Binder design against PsiF

The target is the phosphate starvation-inducible protein PsiF from Steroidobacter, possibly a single domain of it.

Target sequence: MQPLCRSTALAVLVLLGAVPGYAAEEQAMQQKMADCSAQAQAQNLIGDVHESFMKMCMDPKYKSASQQEMLKKCHISASAQDFKGDALHQFMNTCMKQ

Starting minibinder: MSKKEIKKEIKRRLKETIKEAEEALEEYKKQEVDDIDILEEFIEELKEVEEKGEFKLKKLLKIIQKANDDLVHFPVSDAFLQILQLKQLKNKLN

This is the structural model for those sequences.
């Protein structure tokens, strides 16, 4: 087990660099908001339509256009290989990460 | 494009979404995926909206949100975006 970097000089720099877990979560949320906003701009969504899109897009279960395209591609590949049940589940998990 | 023409386009795109979901349902039965009954319910709810001819954004978004919560294998973002684009087009006529 490696002790955490306990150099006092490095610890001071890391402390000034932020709390890692909190910064990573905030950064992920900001990235998701930027991605959703970029999609809304690409579709020229304004007003109440823009608000409706942002609410849905920010939902953790919502799949973006690129995720939806990957899901369709992965299902087509699984069908071509005749994957079913557990084999389909394992294939889809691997395929969606690409 | 008139409001009547936009309503026709919403109905046409809703029919396309239903057809895509029905085709996916057939394939998912062959693949033995585990959310087939949820997909069947989604298709039934969309068909009810199409038959009534009332394409209110709030109702369609509620159906799509429920599907987004429950469906894993059938993505709903294309249907969601198509509905929003048609609603925005209708708004431009005001």
């Amino acid at each position: 087990m490696q002790p955490l970097c306990r150099s006092t000089a490095l610890a001071v720099l890391v402390l000034l660099g932020a709390v890692p877990g909190y910064a990573a979560e905030e950064q992920a949320m900001q990235q998701k908001m930027a991605d959703c906003s970029a999609q809304a701009q690409a579709q020229n969504l304004i007003g109440d339509v823009h608000e409706s899109f942002m609410k849905m897009c920010m939902d953790p279960k919502y799949k973006s256009a690129s995720q939806q395209e990957m899901l369709k591609k992965c299902h087509i590949s699984a069908s071509a290989q005749d994957f079913k049940g557990d084999a389909l589940h394992q294939f889809m998990n691997t395929c969606m990460k690409q | 494009m008139s409001k009547k023409e936009i309503k026709k386009e919403i109905k046409r795109r809703l029919k396309e979404t239903i057809k895509e979901a029905e085709e996916a349902l057939e394939e998912y039965k062959k693949q033995e995926v585990d959310d087939i009954d949820i997909l069947e319910e989604f298709i039934e709810e969309l068909k009810e909206v199409e038959e009534k001819g009332e394409f209110k954004l709030k109702k369609l978004l509620k159906i799509i949100q429920k599907a987004n919560d429950d469906l894993v294998h059938f993505p709903v973002s294309d249907a969601f975006l198509q509905i929003l684009q048609l609603k925005q087009l209708k708004n431009k006529l005001n």

All structures and binding effects described here come from computation rather than measurement.

The first variant changes the binder's glutamine 82 to asparagine, for a large predicted loss. Gln82, in helix 4, has no lasting contact with the target, yet the shorter amide leaves no reliable binding arrangement. The contacts do not explain why. The starting design remains the current lead.

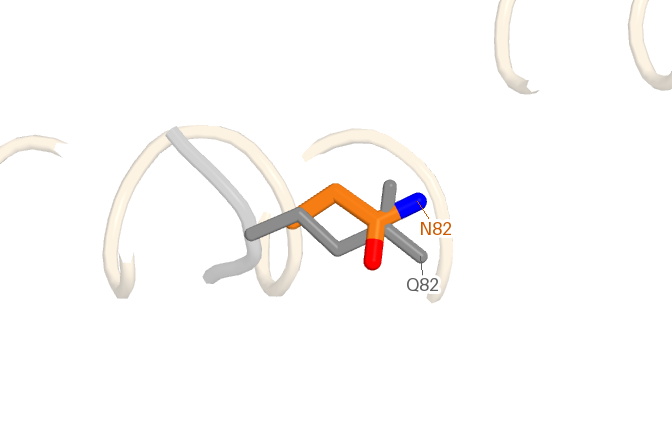
Glutamine 82 to asparagine on the earlier pose, with the old side chain gray and the new one orange; target residues, blue in close-ups, are too distant to appear. The close-ups each come from a single predicted structure, whose polar contacts are dashed; a bond that most other predictions lack is treated as absent in the text.

Swapping valine 72 to tryptophan and glutamine 88 to tyrosine is predicted to be harmful. Val72 only grazes the target, but Gln88, also in helix 4, hydrogen-bonds to the backbone of target Asn44 and Ile46 and rests against Leu45 and Val49. The variant has no dependable placement. Losing the amide may matter, as may either bulky ring.

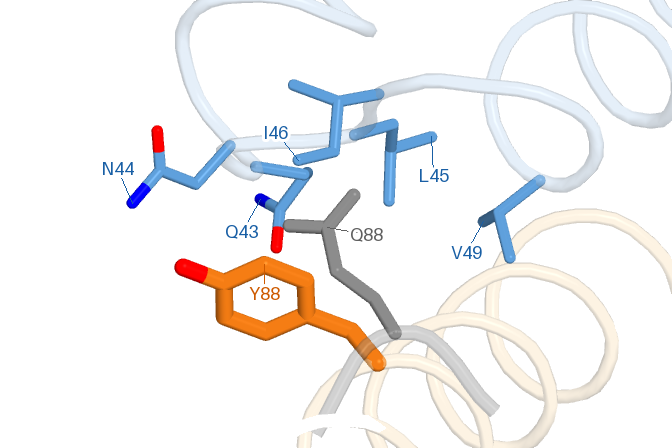
Glutamine 88 to tyrosine, with target Asn44, Leu45, Ile46 and Val49.

With leucine 61 to glutamate and phenylalanine 80 to tyrosine, predicted binding is sharply reduced. Leu61, in helix 3, makes no steady contact, while Phe80, in helix 4, lies against target Phe53 and Met56. Both swaps add polarity, and the complex becomes uncertain. A hydroxyl may be costly to bury on that nonpolar patch.

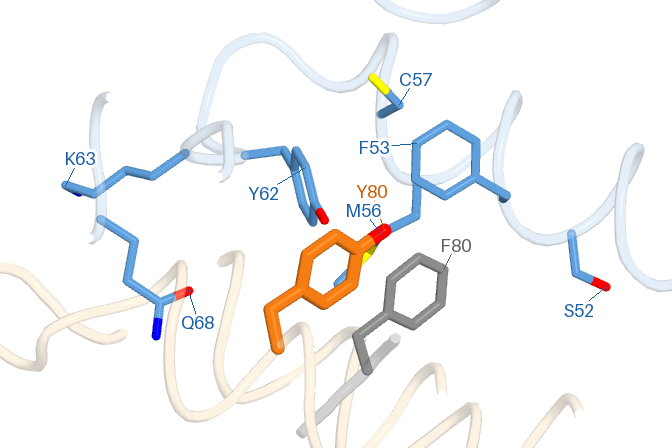
Phenylalanine 80 to tyrosine on the earlier pose, near target Phe53, Met56 and Tyr62.

A variant with glutamate 27 to tyrosine and glutamate 32 to alanine is predicted to bind much worse. Glu27, in helix 1, hydrogen-bonds to target Ser79, and Glu32, in the following loop, leans on target Lys84. No clear binding mode remains. Removing an acid beside that lysine could contribute, but the swaps cannot be separated.

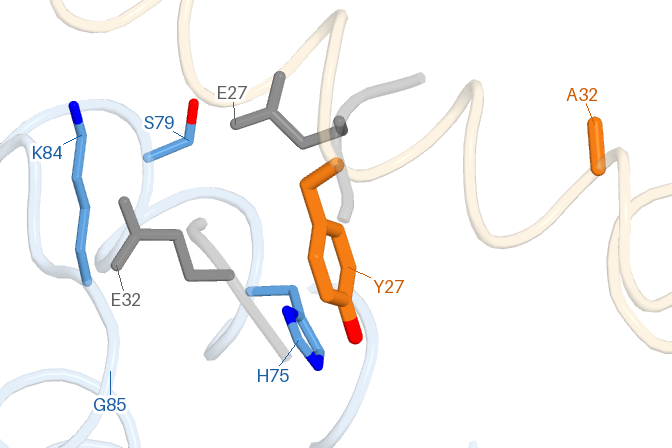
Glutamate 27 to tyrosine and glutamate 32 to alanine on the earlier pose, near target His75, Ser79 and Lys84.

Changing tyrosine 28 to leucine and leucine 84 to tyrosine is predicted to destabilize the complex greatly. In the current lead, Tyr28 meets target His75 and Leu84 fits against target Val49 and Phe53. The variant cannot be placed with confidence, perhaps because one site loses an aromatic ring while the other is crowded by one.

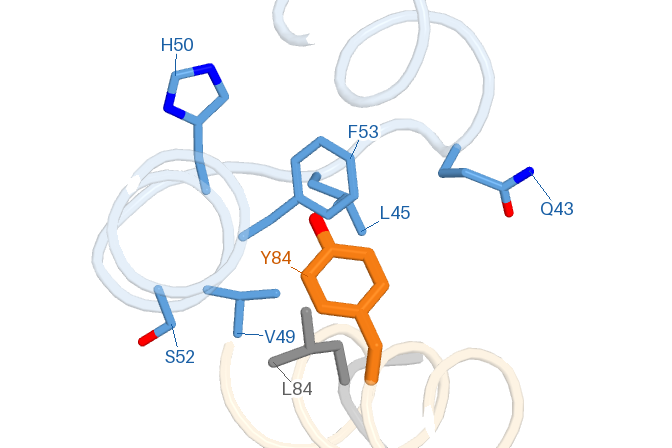
Leucine 84 to tyrosine on the earlier pose, near target Leu45, Val49 and Phe53.

Leucine 57 to isoleucine, paired with phenylalanine 80 to tyrosine, gives a large predicted loss. Leu57, in helix 3, has no persistent contact, and the variant's position on the target is unresolved. Tyr80 has now fared badly with different partners, which suggests, without isolating the swap, that target Phe53 and Met56 prefer a ring with no hydroxyl.

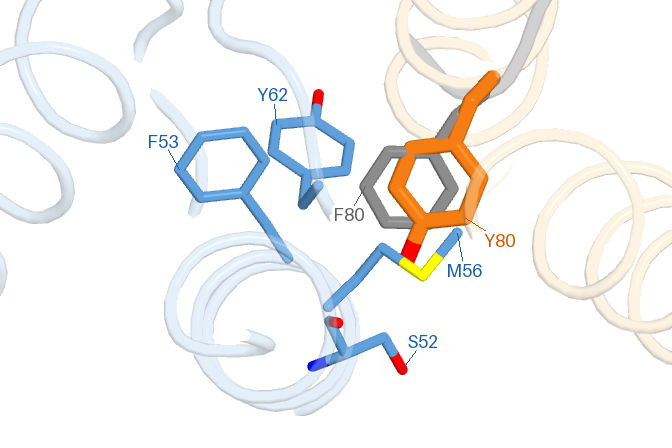
Phenylalanine 80 to tyrosine on the earlier pose, beside target Ser52, Phe53, Met56 and Tyr62.

Together, glutamine 31 to asparagine and serine 77 to lysine are predicted to be very harmful. Gln31, in helix 1, hydrogen-bonds to target His75, pairs backbones with Gly85 and touches Leu88. Ser77, in helix 4, sits against target Tyr62 and hydrogen-bonds to Gln68. No trustworthy arrangement emerges. Asparagine may be too short for its site, or lysine too long.

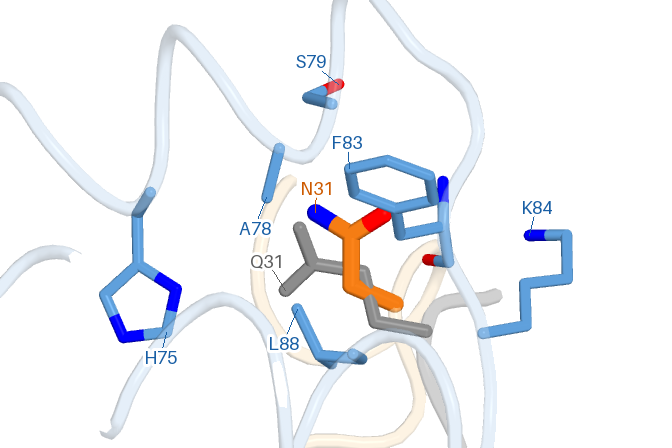
Glutamine 31 to asparagine, with target His75, Ser79 and Leu88.

Predicted binding is essentially unchanged by lysine 30 to arginine and aspartate 69 to asparagine. Position 30 stays at the fringe, near target Lys84. In the loop before helix 4, Asn69 removes a like-charge pairing with target Asp59, contacts Lys61 and hydrogen-bonds to the Tyr62 backbone. Binder Ser77 meanwhile loses its packing on target Tyr62 and side-chain bond to Gln68, possibly offsetting this. Neither swap is kept.

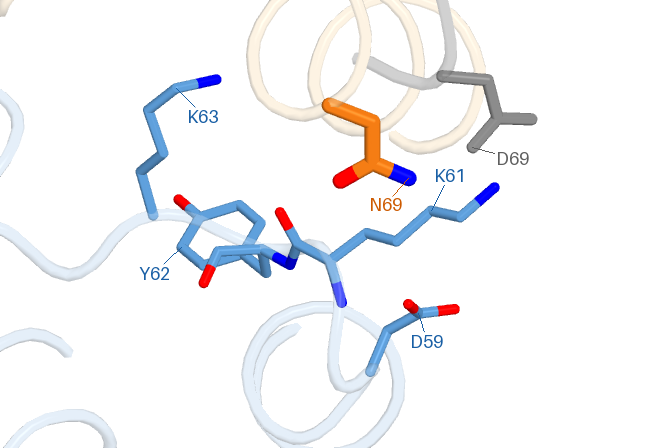
Aspartate 69 to asparagine, with target Asp59, Lys61, Tyr62 and Lys63.

Glutamate 27 to methionine is predicted to be helpful. The hydrogen bond to target Ser79 gives way to packing against His75, Ile76 and Ser79, a surface that seems to suit a flexible nonpolar chain. Binder Glu32 also gains a salt bridge with target Lys84, and binder Asn68 a hydrogen bond to target Asp59. This variant becomes the current lead.

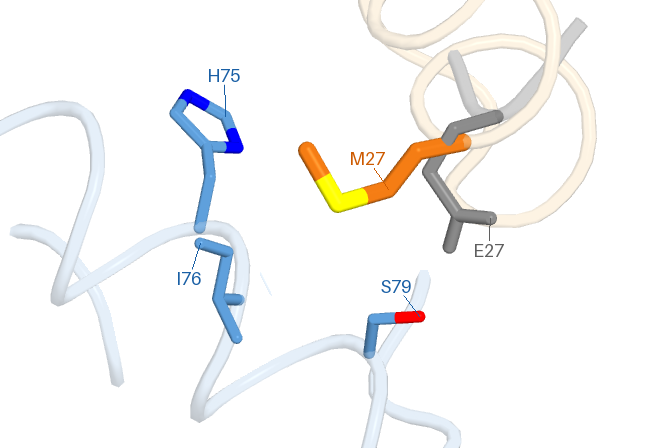
Glutamate 27 to methionine, with target His75, Ile76 and Ser79.

Combining aspartate 34 to asparagine with phenylalanine 74 to glutamate is predicted to destabilize the complex severely. Asp34, in a loop, has no regular partner, and Phe74, in helix 4, only brushes target Leu71. Such sparse contacts do not account for the loss of a defined binding mode.

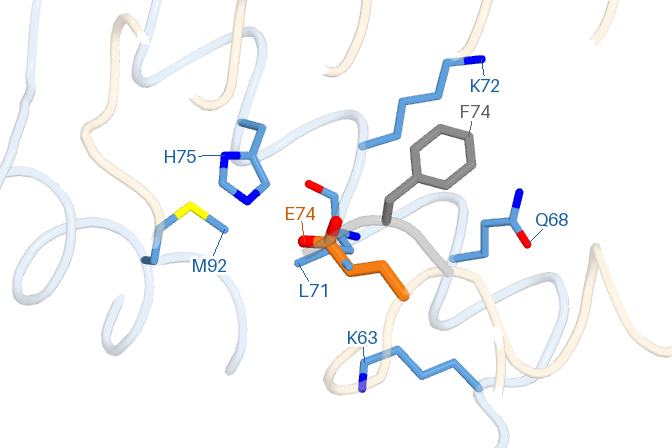
Phenylalanine 74 to glutamate on the earlier pose, near target Gln68, Leu71 and Lys72.

On its own, phenylalanine 74 to glutamate is also predicted to bind far worse, again without a reliable placement. This swap is therefore sufficient for a large predicted loss in the current lead, although the ring's faint contact with target Leu71 offers little explanation.

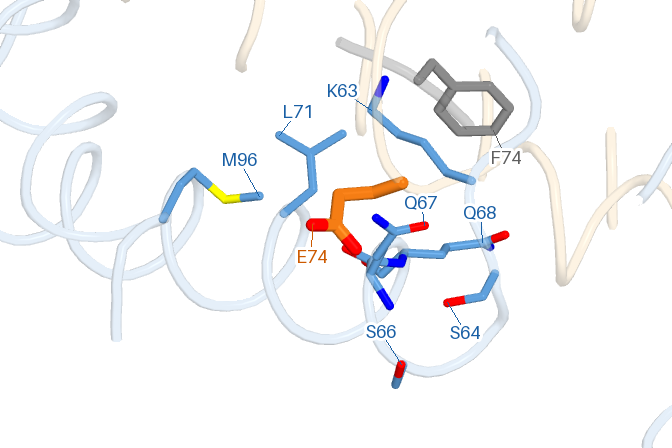
Phenylalanine 74 to glutamate on the earlier pose, near target Lys63, Gln68 and Leu71.

Proline 75 to glutamate with glutamine 88 to asparagine is predicted to be harmless, with no clear gain. Pro75 contacts target Lys63, Gln68 and Leu71, whereas Glu75 lies against Lys72. Asn88 still bonds to the target's Asn44 backbone but gives up Ile46, Leu45 and Val49. Binder Leu84 picks up Leu45, perhaps compensating. The current lead stays.

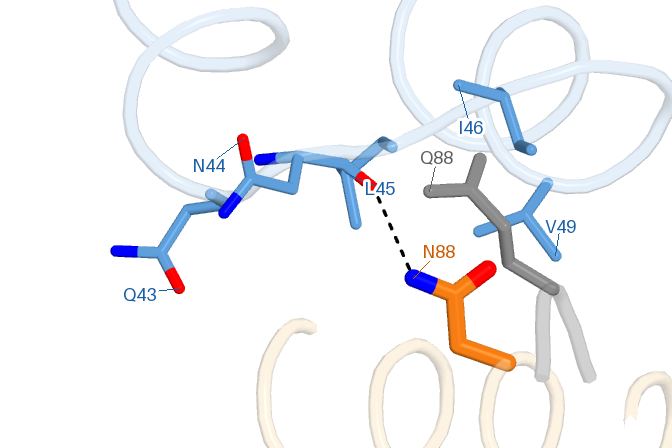
Glutamine 88 to asparagine, with target Asn44, Leu45, Ile46 and Val49.

Pairing phenylalanine 74 to glutamate with serine 77 to alanine yields a predicted gain. Glu74 now lies against target Gln68 and Lys72, whose charge may suit it. Ala77 gives up the serine's hydrogen bonds and only skims target Tyr62 and Gln68. The like-charge pairing of binder Asp69 with target Asp59 disappears, as does the salt bridge from binder Glu32. Since Glu74 alone is predicted to be harmful, alanine makes the difference in this background, possibly by letting helix 4 settle differently. Both swaps enter the current lead.

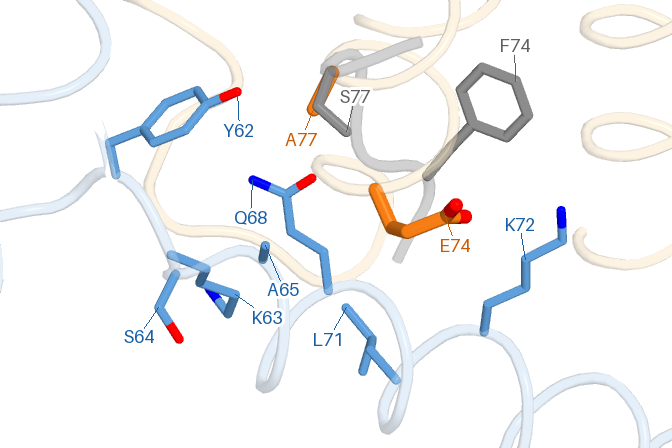
Serine 77 to alanine and phenylalanine 74 to glutamate, with target Tyr62, Gln68, Leu71 and Lys72.

Glutamate 32 to glutamine plus asparagine 68 to tyrosine brings a large predicted loss. Both are loop positions, with Glu32 resting on target Lys84 and Asn68 just reaching target Lys61. The variant's placement is uncertain, and either the lost charge or the added bulk could be responsible.

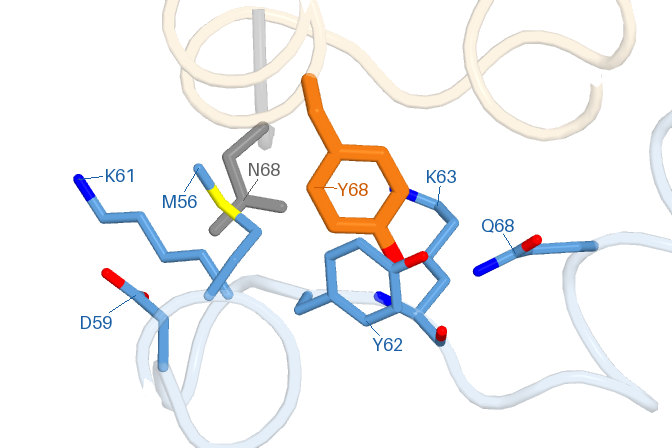
Asparagine 68 to tyrosine on the earlier pose, near target Met56, Asp59, Lys61 and Tyr62.

With asparagine 68 to aspartate and aspartate 69 to phenylalanine, predicted binding is improved. The loop's negative charge moves back by one position, where it may better complement target Lys61. However, both new residues only graze that lysine, which Asp69 packed against, so the contacts leave the gain unexplained. Both swaps are carried forward.

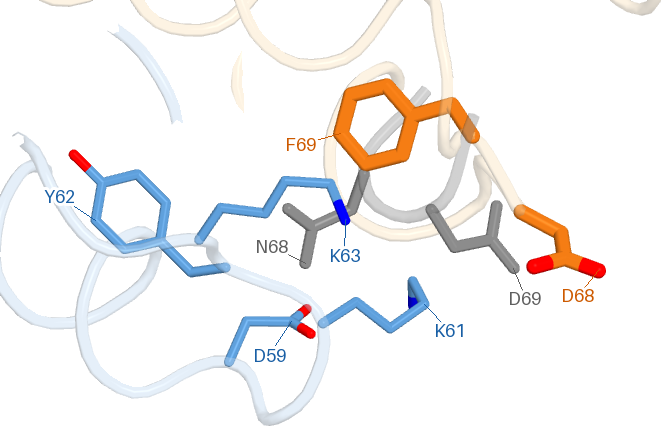
Asparagine 68 to aspartate and aspartate 69 to phenylalanine, with target Asp59, Lys61 and Tyr62.

Lysine 58 to glycine and valine 76 to leucine, in helices 3 and 4, are together predicted to stabilize the complex. Neither position holds a steady target contact before or after, so the effect is presumably indirect. Binder Gln31 gains packing on target His75 and a hydrogen bond to Ser79 while leaving Leu88, and binder Met27 leaves Ser79. This variant becomes the current lead.

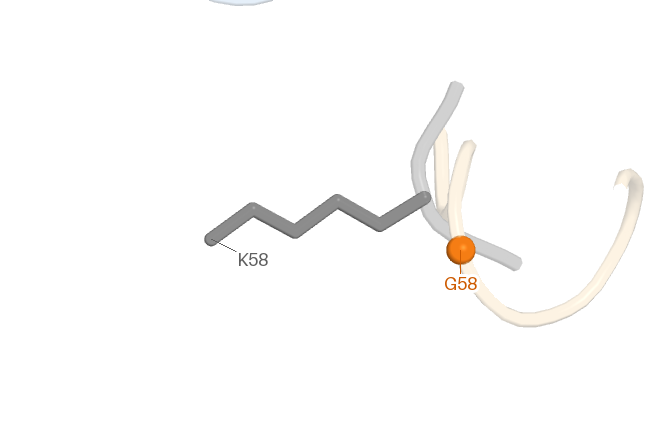
Lysine 58 to glycine, with no target residue close enough to be drawn.

That variant is the best overall and is predicted to bind far better than the start, with a confidently modelled interface. It carries Met27, Gly58, Asp68, Phe69, Glu74, Leu76 and Ala77.

Final sequence: MSKKEIKKEIKRRLKETIKEAEEALEMYKKQEVDDIDILEEFIEELKEVEEKGEFKLGKLLKIIQKADFDLVHEPLADAFLQILQLKQLKNKLN

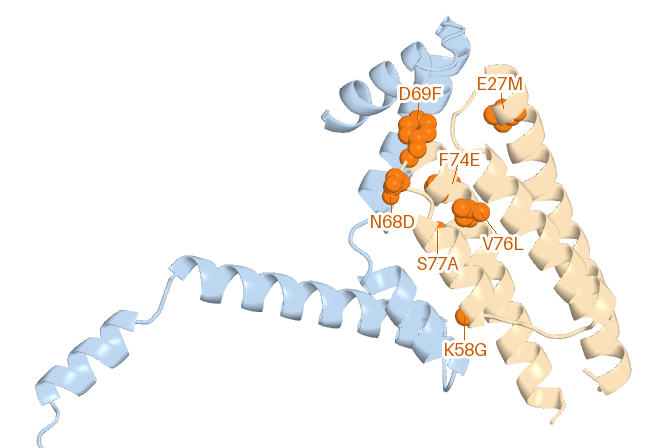
The final complex, with the target pale blue, the binder pale orange and side chains that differ from the start as orange spheres.

The predictions favor a nonpolar face on binder helix 4, with Phe80, Leu81 and Leu84 covering target Val49, Phe53 and Met56, and a small Ala77 against target Met56 and Tyr62. Further along, binder amides Gln85, Gln88 and Asn91 hydrogen-bond to target Gln43, the Asn44 and Ile46 backbone, and Asp48, respectively. Around target His75, they favor a flexible nonpolar Met27, with Gln31 supplying hydrogen bonds.

In the final model, binder Phe69 and Leu71 cover a second nonpolar patch around target Met92. Acids meet the target's lysines, with binder Asp68 and Asp70 forming salt bridges to Lys61 and Lys63, and binder Glu32 resting on Lys84.

The predictions argue against asparagine at binder position 82, and against Glu74 while Ser77 remains. On evidence from paired swaps only, they also discourage tyrosine at 27, 68, 80, 84 or 88, lysine at 77, shortening Gln31 and removing the charge at 32.